# Fitting a minibinder to the helices and strands of PadR

A binder for this site on PadR, a transcriptional regulator from Lactococcus, has to handle greasy and polar chemistry side by side. The target's helices present tyrosine rings and a methionine among backbone groups that can form hydrogen bonds, while the neighbouring strands and loop mix nonpolar side chains with charged ones. Covering nonpolar surface is generally favorable, but burying a polar group is costly unless it finds a partner to replace water.

Target sequence: MLDIIVKEVVIINYINESQLRKGIVEGFLLMIIGQSVDLYGYEISQKFADIGVDDVSMGTIYPILTKFEKNDWVITEIRKSDEGPSRKYYALSAEGKLAQADFISRFATYINIFESLR

Starting design, a helical minibinder of 87 residues: MSEEEVEKLLKAAKKFAKKLAKELKEKYGVELTEEEVENLVLAYFFGPPDLIFYIQELLAEKGVNISYEEAKEIAEEFKKEVKEALQ

Predicted complex (target, then binder):
């Protein structure tokens, strides 16, 4: 019985946090793109940190943008620059706006379900 | 840009991102995934701040810490190669 104090607490992940967070970050990124068309990746990472979503690195953001492009959720344009490399610009496509609206609606539904269960 | 110019630029960026991946393996012993090579291409299109910072981030995640100046040199060489390939 005295050995109970010595035993280390085993940290158990009861919910798959990675999957839960991944879907939320994707939805938030859709909302950020819908607010602005002229973003650097490091600025997007900083926006997440500023609103309290930590550890959203460029290595997380870039694959999501690639997925959005493959899904036709964004319109992209590459523009030449006389003073630097060509830049890629993002805006929500018509389908991307529908995906954003779907995320907002589903998120609101989950909040209502959560309130009904607590 | 025309569709042909965009396609040529994307092809060059991808070619030299793959070349950079090989150089990073040779110099630092790190392996880049296909996704990370694609990220280099995207970072290139965001511009110098992103490319420099992403190279530092990528290497740091693999246990290799390089200075901003070292990452900038790598990014500048990558940018130079892409630009020259377009003639």
């Amino acid at each position: 019985m005295l050995d109970i104090i010595v035993k280390e607490v085993v940290i158990i992940n009861y919910i798959n946090e990675s999957q839960l967070r991944k879907g939320i970050v994707e939805g938030f990124l859709l909302m950020i793109i819908g607010q602005s068309v002229d973003l650097y990746g490091y600025e997007i990472s900083q926006k997440f940190a500023d609103i309290g979503v930590d550890d959203v690195s460029m290595g997380t953001i870039y694959p999501i943008l690639t997925k959005f492009e493959k899904n036709d959720w964004v319109i992209t344009e590459i523009r030449k620059s006389d003073e630097g490399p060509s830049r890629k610009y993002y805006a929500l496509s018509a389908e991307g706006k529908l995906a954003q609206a779907d995320f907002i609606s589903r998120f609101a539904t989950y909040i209502n379900i959560f309130e009904s269960l607590r | 840009m025309s569709e042909e110019e965009v396609e040529k630029l994307l092809k060059a960026a991808k070619k030299f991102a793959k070349k950079l991946a090989k150089e990073l393996k040779e110099k630092y012993g790190v392996e880049l995934t296909e996704e990370e090579v694609e990220n280099l291409v995207l970072a290139y299109f965001f511009g110098p701040p992103d490319l420099i910072f992403y190279i530092q981030e990528l290497l740091a995640e693999k246990g290799v810490n390089i200075s901003y100046e070292e990452a900038k040199e790598i990014a500048e060489e990558f940018k130079k190669e892409v630009k020259e390939a377009l003639q």

All structures and binding outcomes described here were predicted by computation, and none was measured. Each variant was made from the best design so far.

## 1. E5F and D50N

Binder E5, in helix 1, had no stable contact with the target. D50, in helix 3, lay against target Y40 and G41 and hydrogen-bonded to Y62 and the backbone of G41 and Y42. The variant ranked far worse than the start and was set aside. It could not be placed reliably on the target. Removing a negative charge from those hydrogen bonds may have hurt, but E5F could also have contributed.

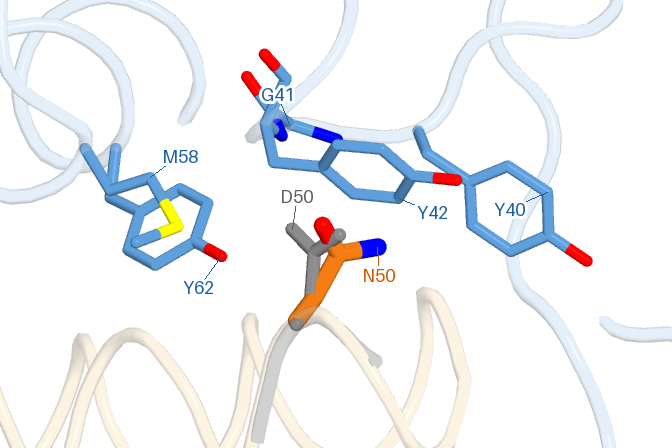
D50N overlaid on the earlier design's pose, with the old side chain gray, the new one orange, and target Y40, G41, Y42, M58 and Y62 blue. Throughout, dashed lines are the polar contacts of just the one model drawn; a bond that most other predictions lack is treated as absent in the text.

## 2. F46D

F46, in binder helix 2, sat among target L39, Y40, Y62, L65 and Y90, and its backbone hydrogen-bonded to R87. With aspartate here, the variant ranked better and became the best design so far.

D46 kept the R87 bond and added hydrogen bonds to target Y62 and the backbone of G41. Since G41 begins a helix, where free backbone NH groups welcome a negative charge, these bonds probably outweighed the lost nonpolar contact. Elsewhere, binder E38 gained a salt bridge with target K70, while binder F45 lost its backbone bond to target K88.

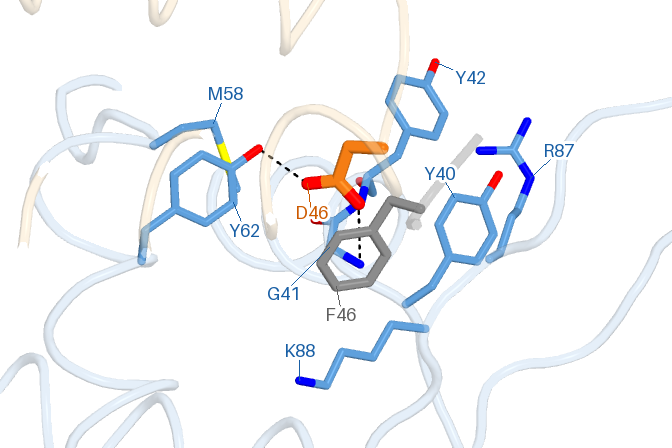
F46D among target Y40, G41, Y42, Y62 and R87.

## 3. L9E and F53K

Binder L9, in helix 1, only grazed target I78 and S86, and F53, in helix 3, had no consistent partner at this stage. Together the changes were predicted to be beneficial, and both were carried forward.

E9 hydrogen-bonded to the side chain and backbone of target S86, and K53 lay against target M58, although the binder's E38 salt bridge and D46 backbone bond disappeared. A polar anchor on the target loop is a plausible reason for the gain, but this variant did not separate the two changes.

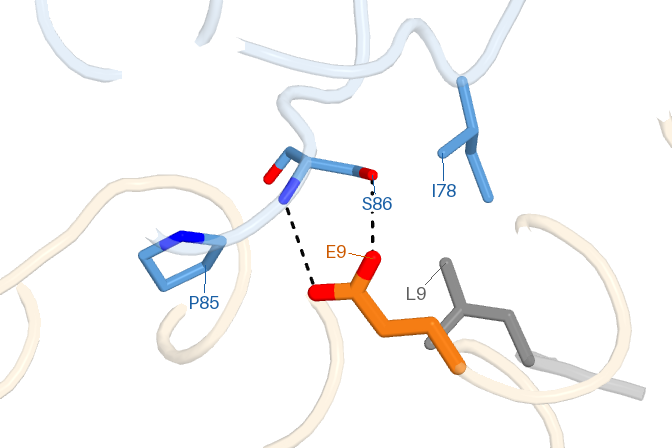
L9E beside target I78, P85 and S86.

## 4. V6K

V6, in binder helix 1, rested on I78 in a target strand. The lysine variant scored about level with the best design so far and was not kept. K6 preserved that contact and formed a salt bridge with target E77. Exposed salt bridges often add little because water already accommodates both charges, which may have been the case here.

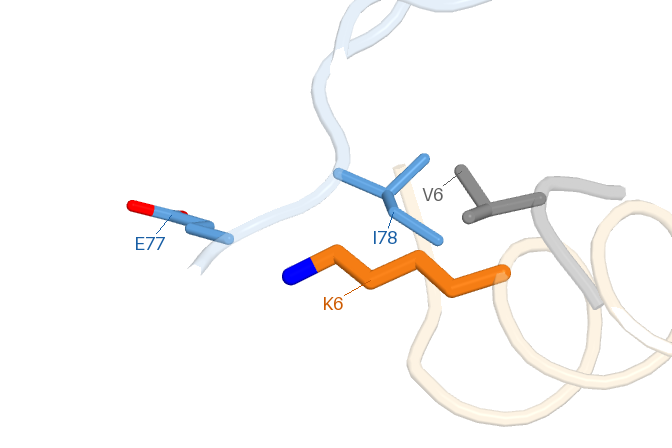
V6K with target E77 and I78.

## 5. N39A

In binder helix 2, N39 leaned against target Y62. Trimming it to alanine was predicted to be strongly deleterious, so asparagine stayed. No dependable bound arrangement emerged. The asparagine may have helped seat helix 2 against the tyrosine in a way that a methyl group could not.

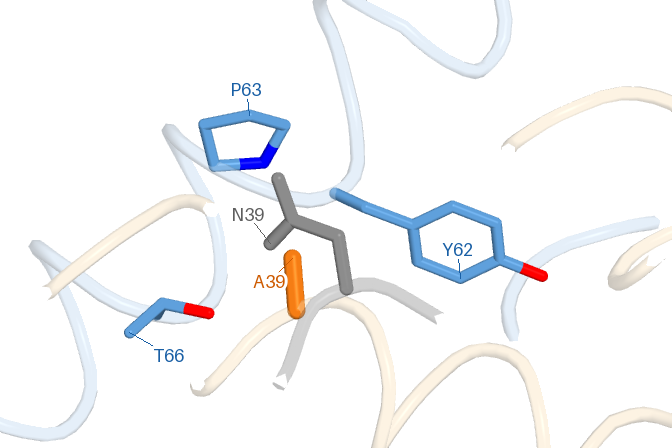
N39A near target Y62, P63 and T66.

## 6. F45R

F45, also in binder helix 2, covered target I78, S86 and K88. The arginine variant was predicted to bind much more weakly and was dropped. R45 merely brushed those residues and target P85 and R87. A flat ring probably suited I78 and the hydrocarbon stem of K88, whereas arginine brought a flexible, positive side chain to an already basic patch.

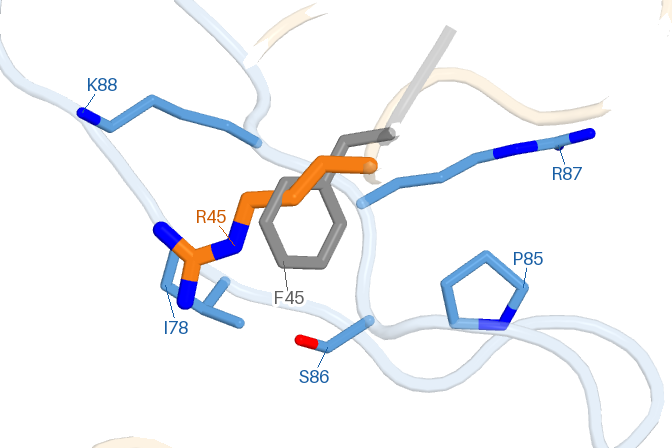
F45R with target I78, P85, S86, R87 and K88.

## 7. K79M

From binder helix 4, K79 made only glancing contact with target P85. Methionine scored above lysine, giving a new best design so far. M79 settled against the proline, and binder D50 gained contact with target Y42. An uncharged side chain could probably cover the proline ring without the cost of drawing a charge out of water.

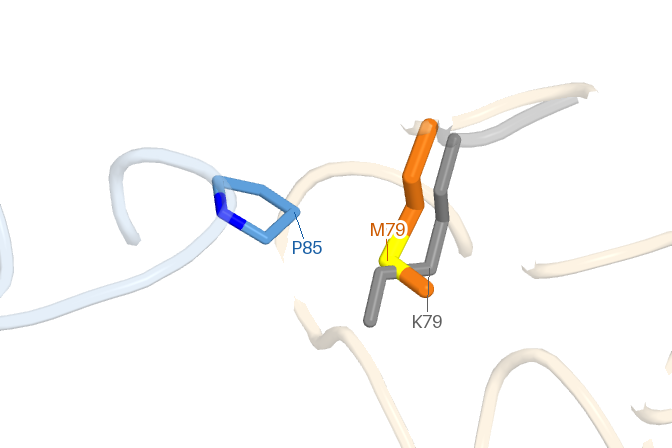
K79M next to target P85.

## 8. L42I and D46E

In binder helix 2, L42 touched target Y62 and K88, while D46 hydrogen-bonded to Y62 and the G41 backbone. The variant ranked worse, and neither change was retained. I42 no longer reached K88, and E46 stayed against G41 and Y62 but lost both hydrogen bonds, gaining one from its backbone to target R87. Glutamate's extra carbon may have misplaced the carboxylate, although the reduced packing of I42 could also have mattered.

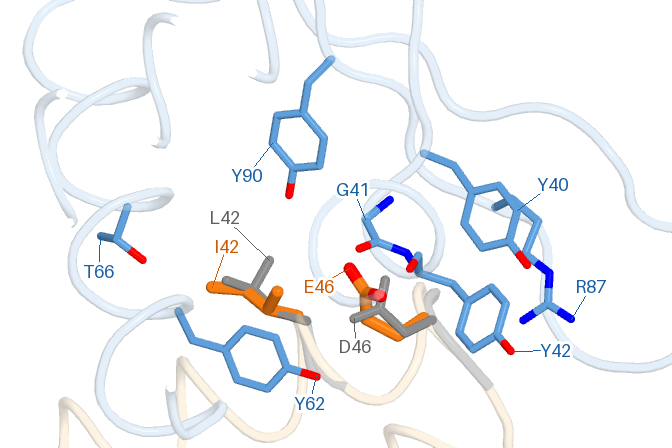
L42I and D46E around target G41, Y42, Y62 and R87.

## 9. D46R

This change replaced binder D46 alone, the hydrogen-bond partner of target G41 and Y62. The variant scored far below the best design so far and was discarded. Its position on the target was too uncertain to read contacts from. Arginine is long and positive, and its side chain donates hydrogen bonds, so it was probably a poor match for the NH groups at the start of a helix.

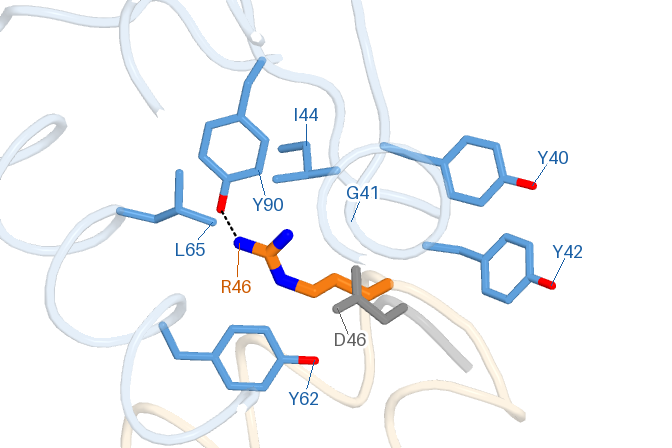
D46R with target Y40, G41, Y42, Y62, L65 and Y90.

## 10. E9R and Y54H

Binder E9 held target S86 through hydrogen bonds, and Y54, in helix 3, lay across target M58, G59 and Y62. Changing both was predicted to be highly deleterious, and the variant was left behind. No trustworthy complex was obtained. Charge reversal could have broken the loop anchor, and the smaller histidine could have covered less of the target helix, but their shares in the loss were unknown.

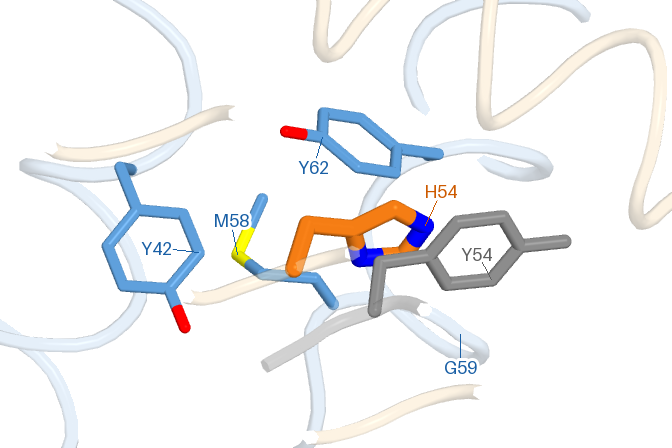
Y54H beside target Y42, M58, G59 and Y62.

## 11. E9Q

Binder E9, bonded to both the side chain and backbone of target S86, was exchanged for an amide of similar size. The variant ranked far worse, so glutamate remained. Q9 still hydrogen-bonded to the serine side chain but lost the backbone bond and the close packing. This suggested that the loop needed a carboxylate, whose two oxygens can both accept hydrogen bonds.

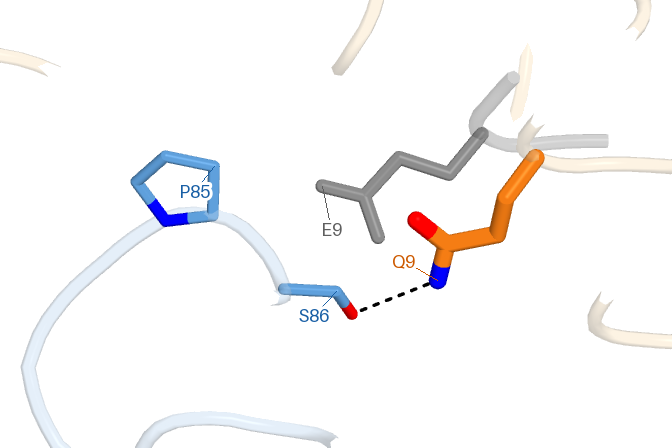
E9Q with target P85 and S86.

## 12. D46F and E57N

Binder D46 hydrogen-bonded to target G41 and Y62. E57, in binder helix 3, touched target S57 and bonded to the backbone of M58 and G59, the start of another helix. This variant was predicted to bind far more weakly and was not adopted.

F46 contacted target G41, Y62, L65 and Y90 and made bonds through its backbone, but lacked the aspartate's side-chain bonds. N57 had no lasting contact. Removing acids from two helix starts at once probably explained the loss, without showing which mattered more.

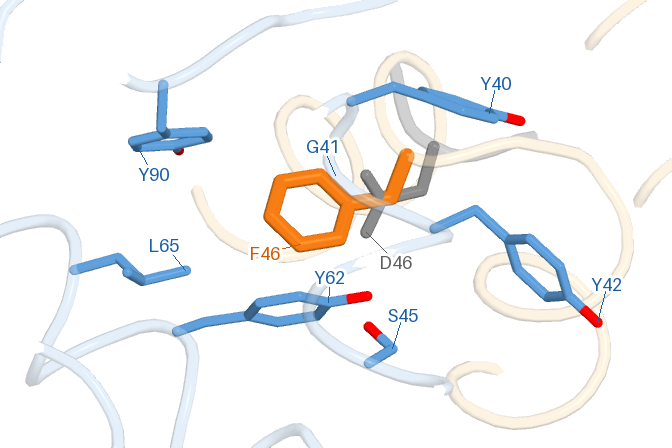
D46F among target Y40, G41, Y42, Y62, L65 and Y90.

## 13. V6K and D50G

Binder V6 touched target I78, while D50 by now lay against target Y42 and M58 and hydrogen-bonded to target S45. The variant scored above the best design so far and replaced it, bringing both changes forward.

K6 stayed on I78, and G50 hardly reached the target. Binder D46 gained a bond to the target Y42 backbone and F45 regained its backbone bond with target K88, though binder E57 lost its bond to G59. Since V6K alone had been neutral in an earlier design, D50G was the likelier contributor. It may have relieved crowding or repulsion between the aspartates, letting D46 engage the helix start more fully.

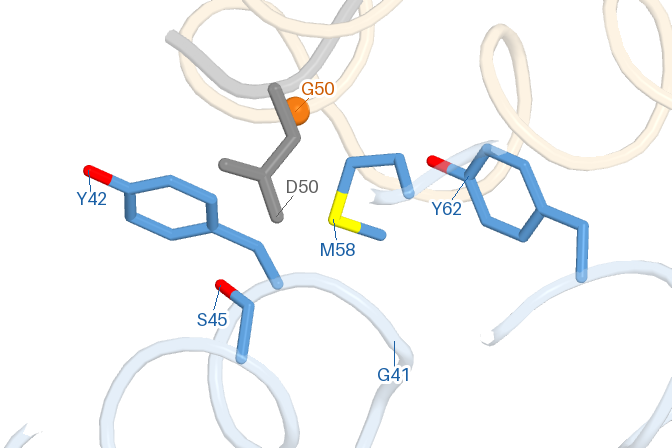
D50G near target G41, Y42, S45, M58 and Y62.

## 14. P49E

P49, in binder helix 3, rested against target Y42. The change was predicted to be neutral, and proline was kept. E49 touched the same tyrosine, suggesting that this contact did not depend on the proline ring.

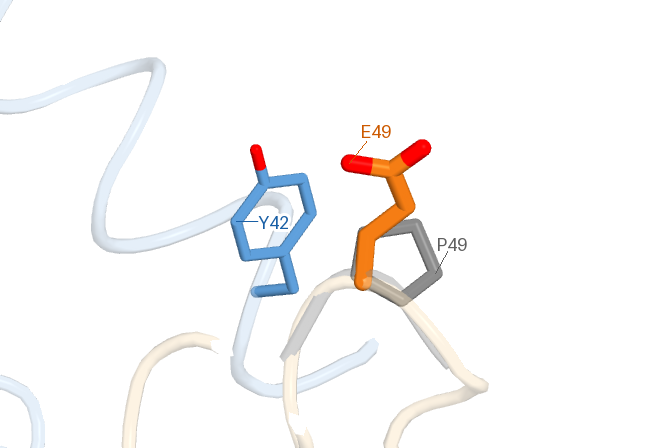
P49E beside target Y42.

## 15. D46H and E57W

Binder D46 now hydrogen-bonded to target Y62 and the backbone of G41 and Y42, while E57 touched target S57 and bonded to the M58 backbone. The pair of changes ranked far worse and was rejected.

H46 bonded to target Y90 and, backbone to backbone, to Y42, but lost the bonds to G41 and Y62. W57 lay on target S57 and G59 without hydrogen bonding. Rings apparently could not stand in for the carboxylates, though again the two effects were entangled.

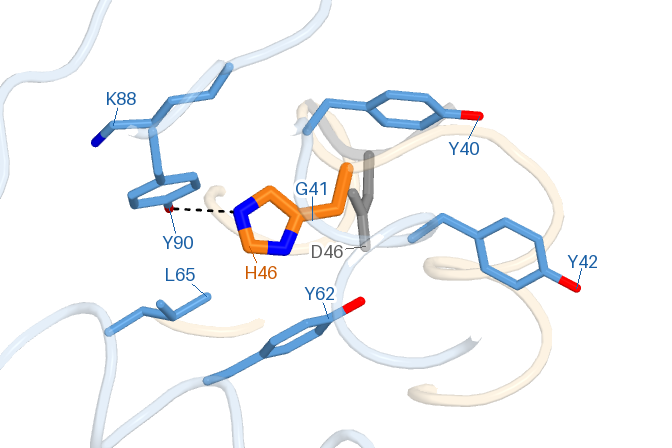
D46H with target G41, Y42, Y62 and Y90.

## 16. K11E

K11, in binder helix 1, had no persistent contact with the target. Reversing its charge left the ranking essentially unchanged, and lysine stayed. E11 found no partner either, consistent with a position outside the interface.

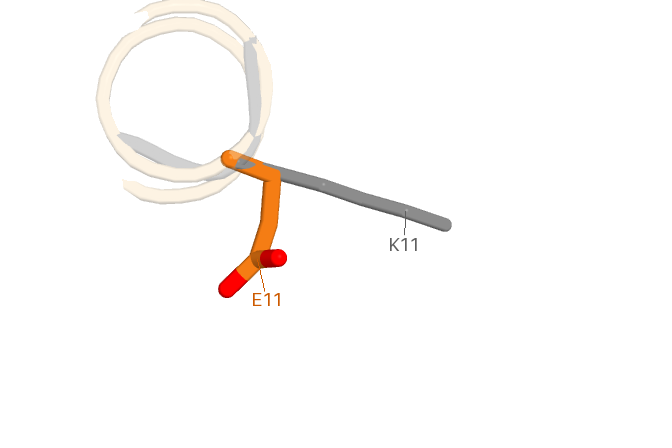
K11E, with no target residue near enough to be drawn.

## 17. M79I

Binder M79 lay against P85 in the target loop. Isoleucine scored about the same and was not carried forward. I79 maintained the contact, so nonpolar character seemed to matter more here than exact shape.

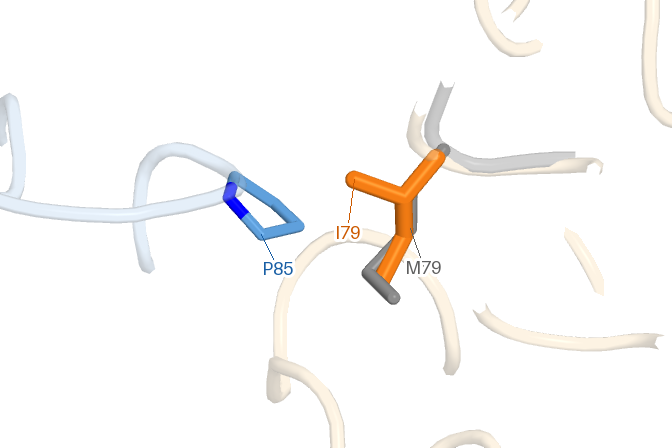
M79I next to target P85.

## 18. F45Y

Binder F45 covered target I78, S86 and K88 and shared a backbone hydrogen bond with K88. Adding a hydroxyl was predicted to be neutral, so phenylalanine remained. Y45 preserved all these interactions. Taken with the arginine variant, this pointed to the ring as the useful feature.

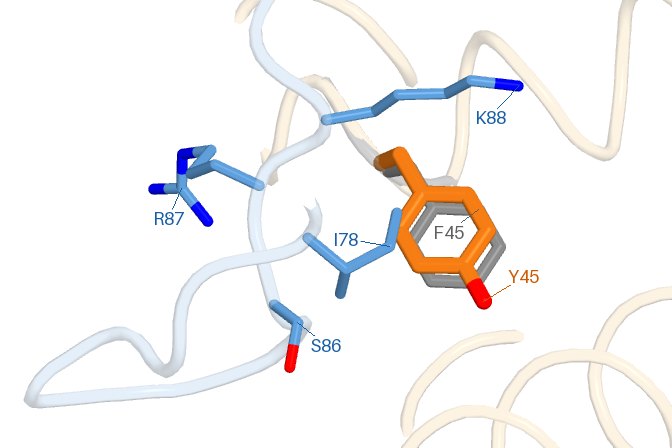
F45Y with target I78, S86, R87 and K88.

## What the predictions favor at this site

Variant 13 was the best design overall, carrying V6K, L9E, F46D, D50G, F53K and K79M. It ranked far better than the start, and its interface was predicted with confidence.

Final sequence: MSEEEKEKELKAAKKFAKKLAKELKEKYGVELTEEEVENLVLAYFDGPPGLIKYIQELLAEKGVNISYEEAKEIAEEFMKEVKEALQ

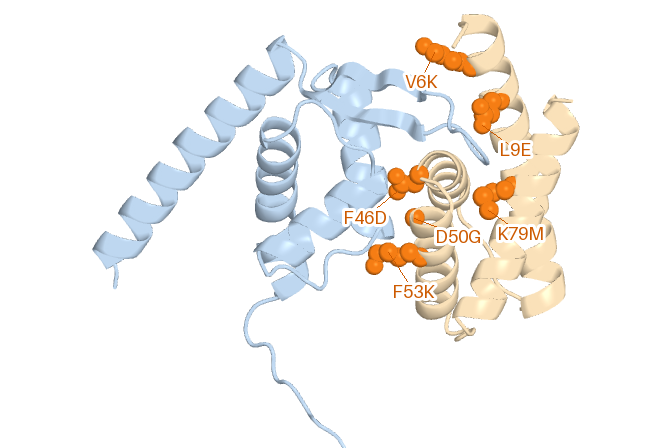
The final complex, with the target pale blue, the binder pale orange and the side chains that differ from the start as orange spheres.

The predictions favor well-placed carboxylates facing the target's backbone. The clearest cases are binder D46, at the helix beginning with target G41 and Y42, and binder E9, at target S86. Binder E57 appears to play a similar part at target M58, although it was never changed alone. With D46 present, glycine seems preferable to a second aspartate at binder position 50.

Around these anchors, the predictions favor close packing: an aromatic ring at binder position 45 against target I78 and K88, a nonpolar side chain at 79 against target P85, and asparagine over alanine at 39 against target Y62. Binder L42, A43 and Y54 also surround that tyrosine, and K53 covers target Y42 and M58, but their individual worth was not isolated. Binder positions 6, 11 and 49 tolerated the alternatives tried.

The predictions argue against arginine at binder position 45 or 46, trimming N39, and even the seemingly mild E9Q. Paired changes also caution against a longer acid or a ring at 46, and against giving up the acid at 57.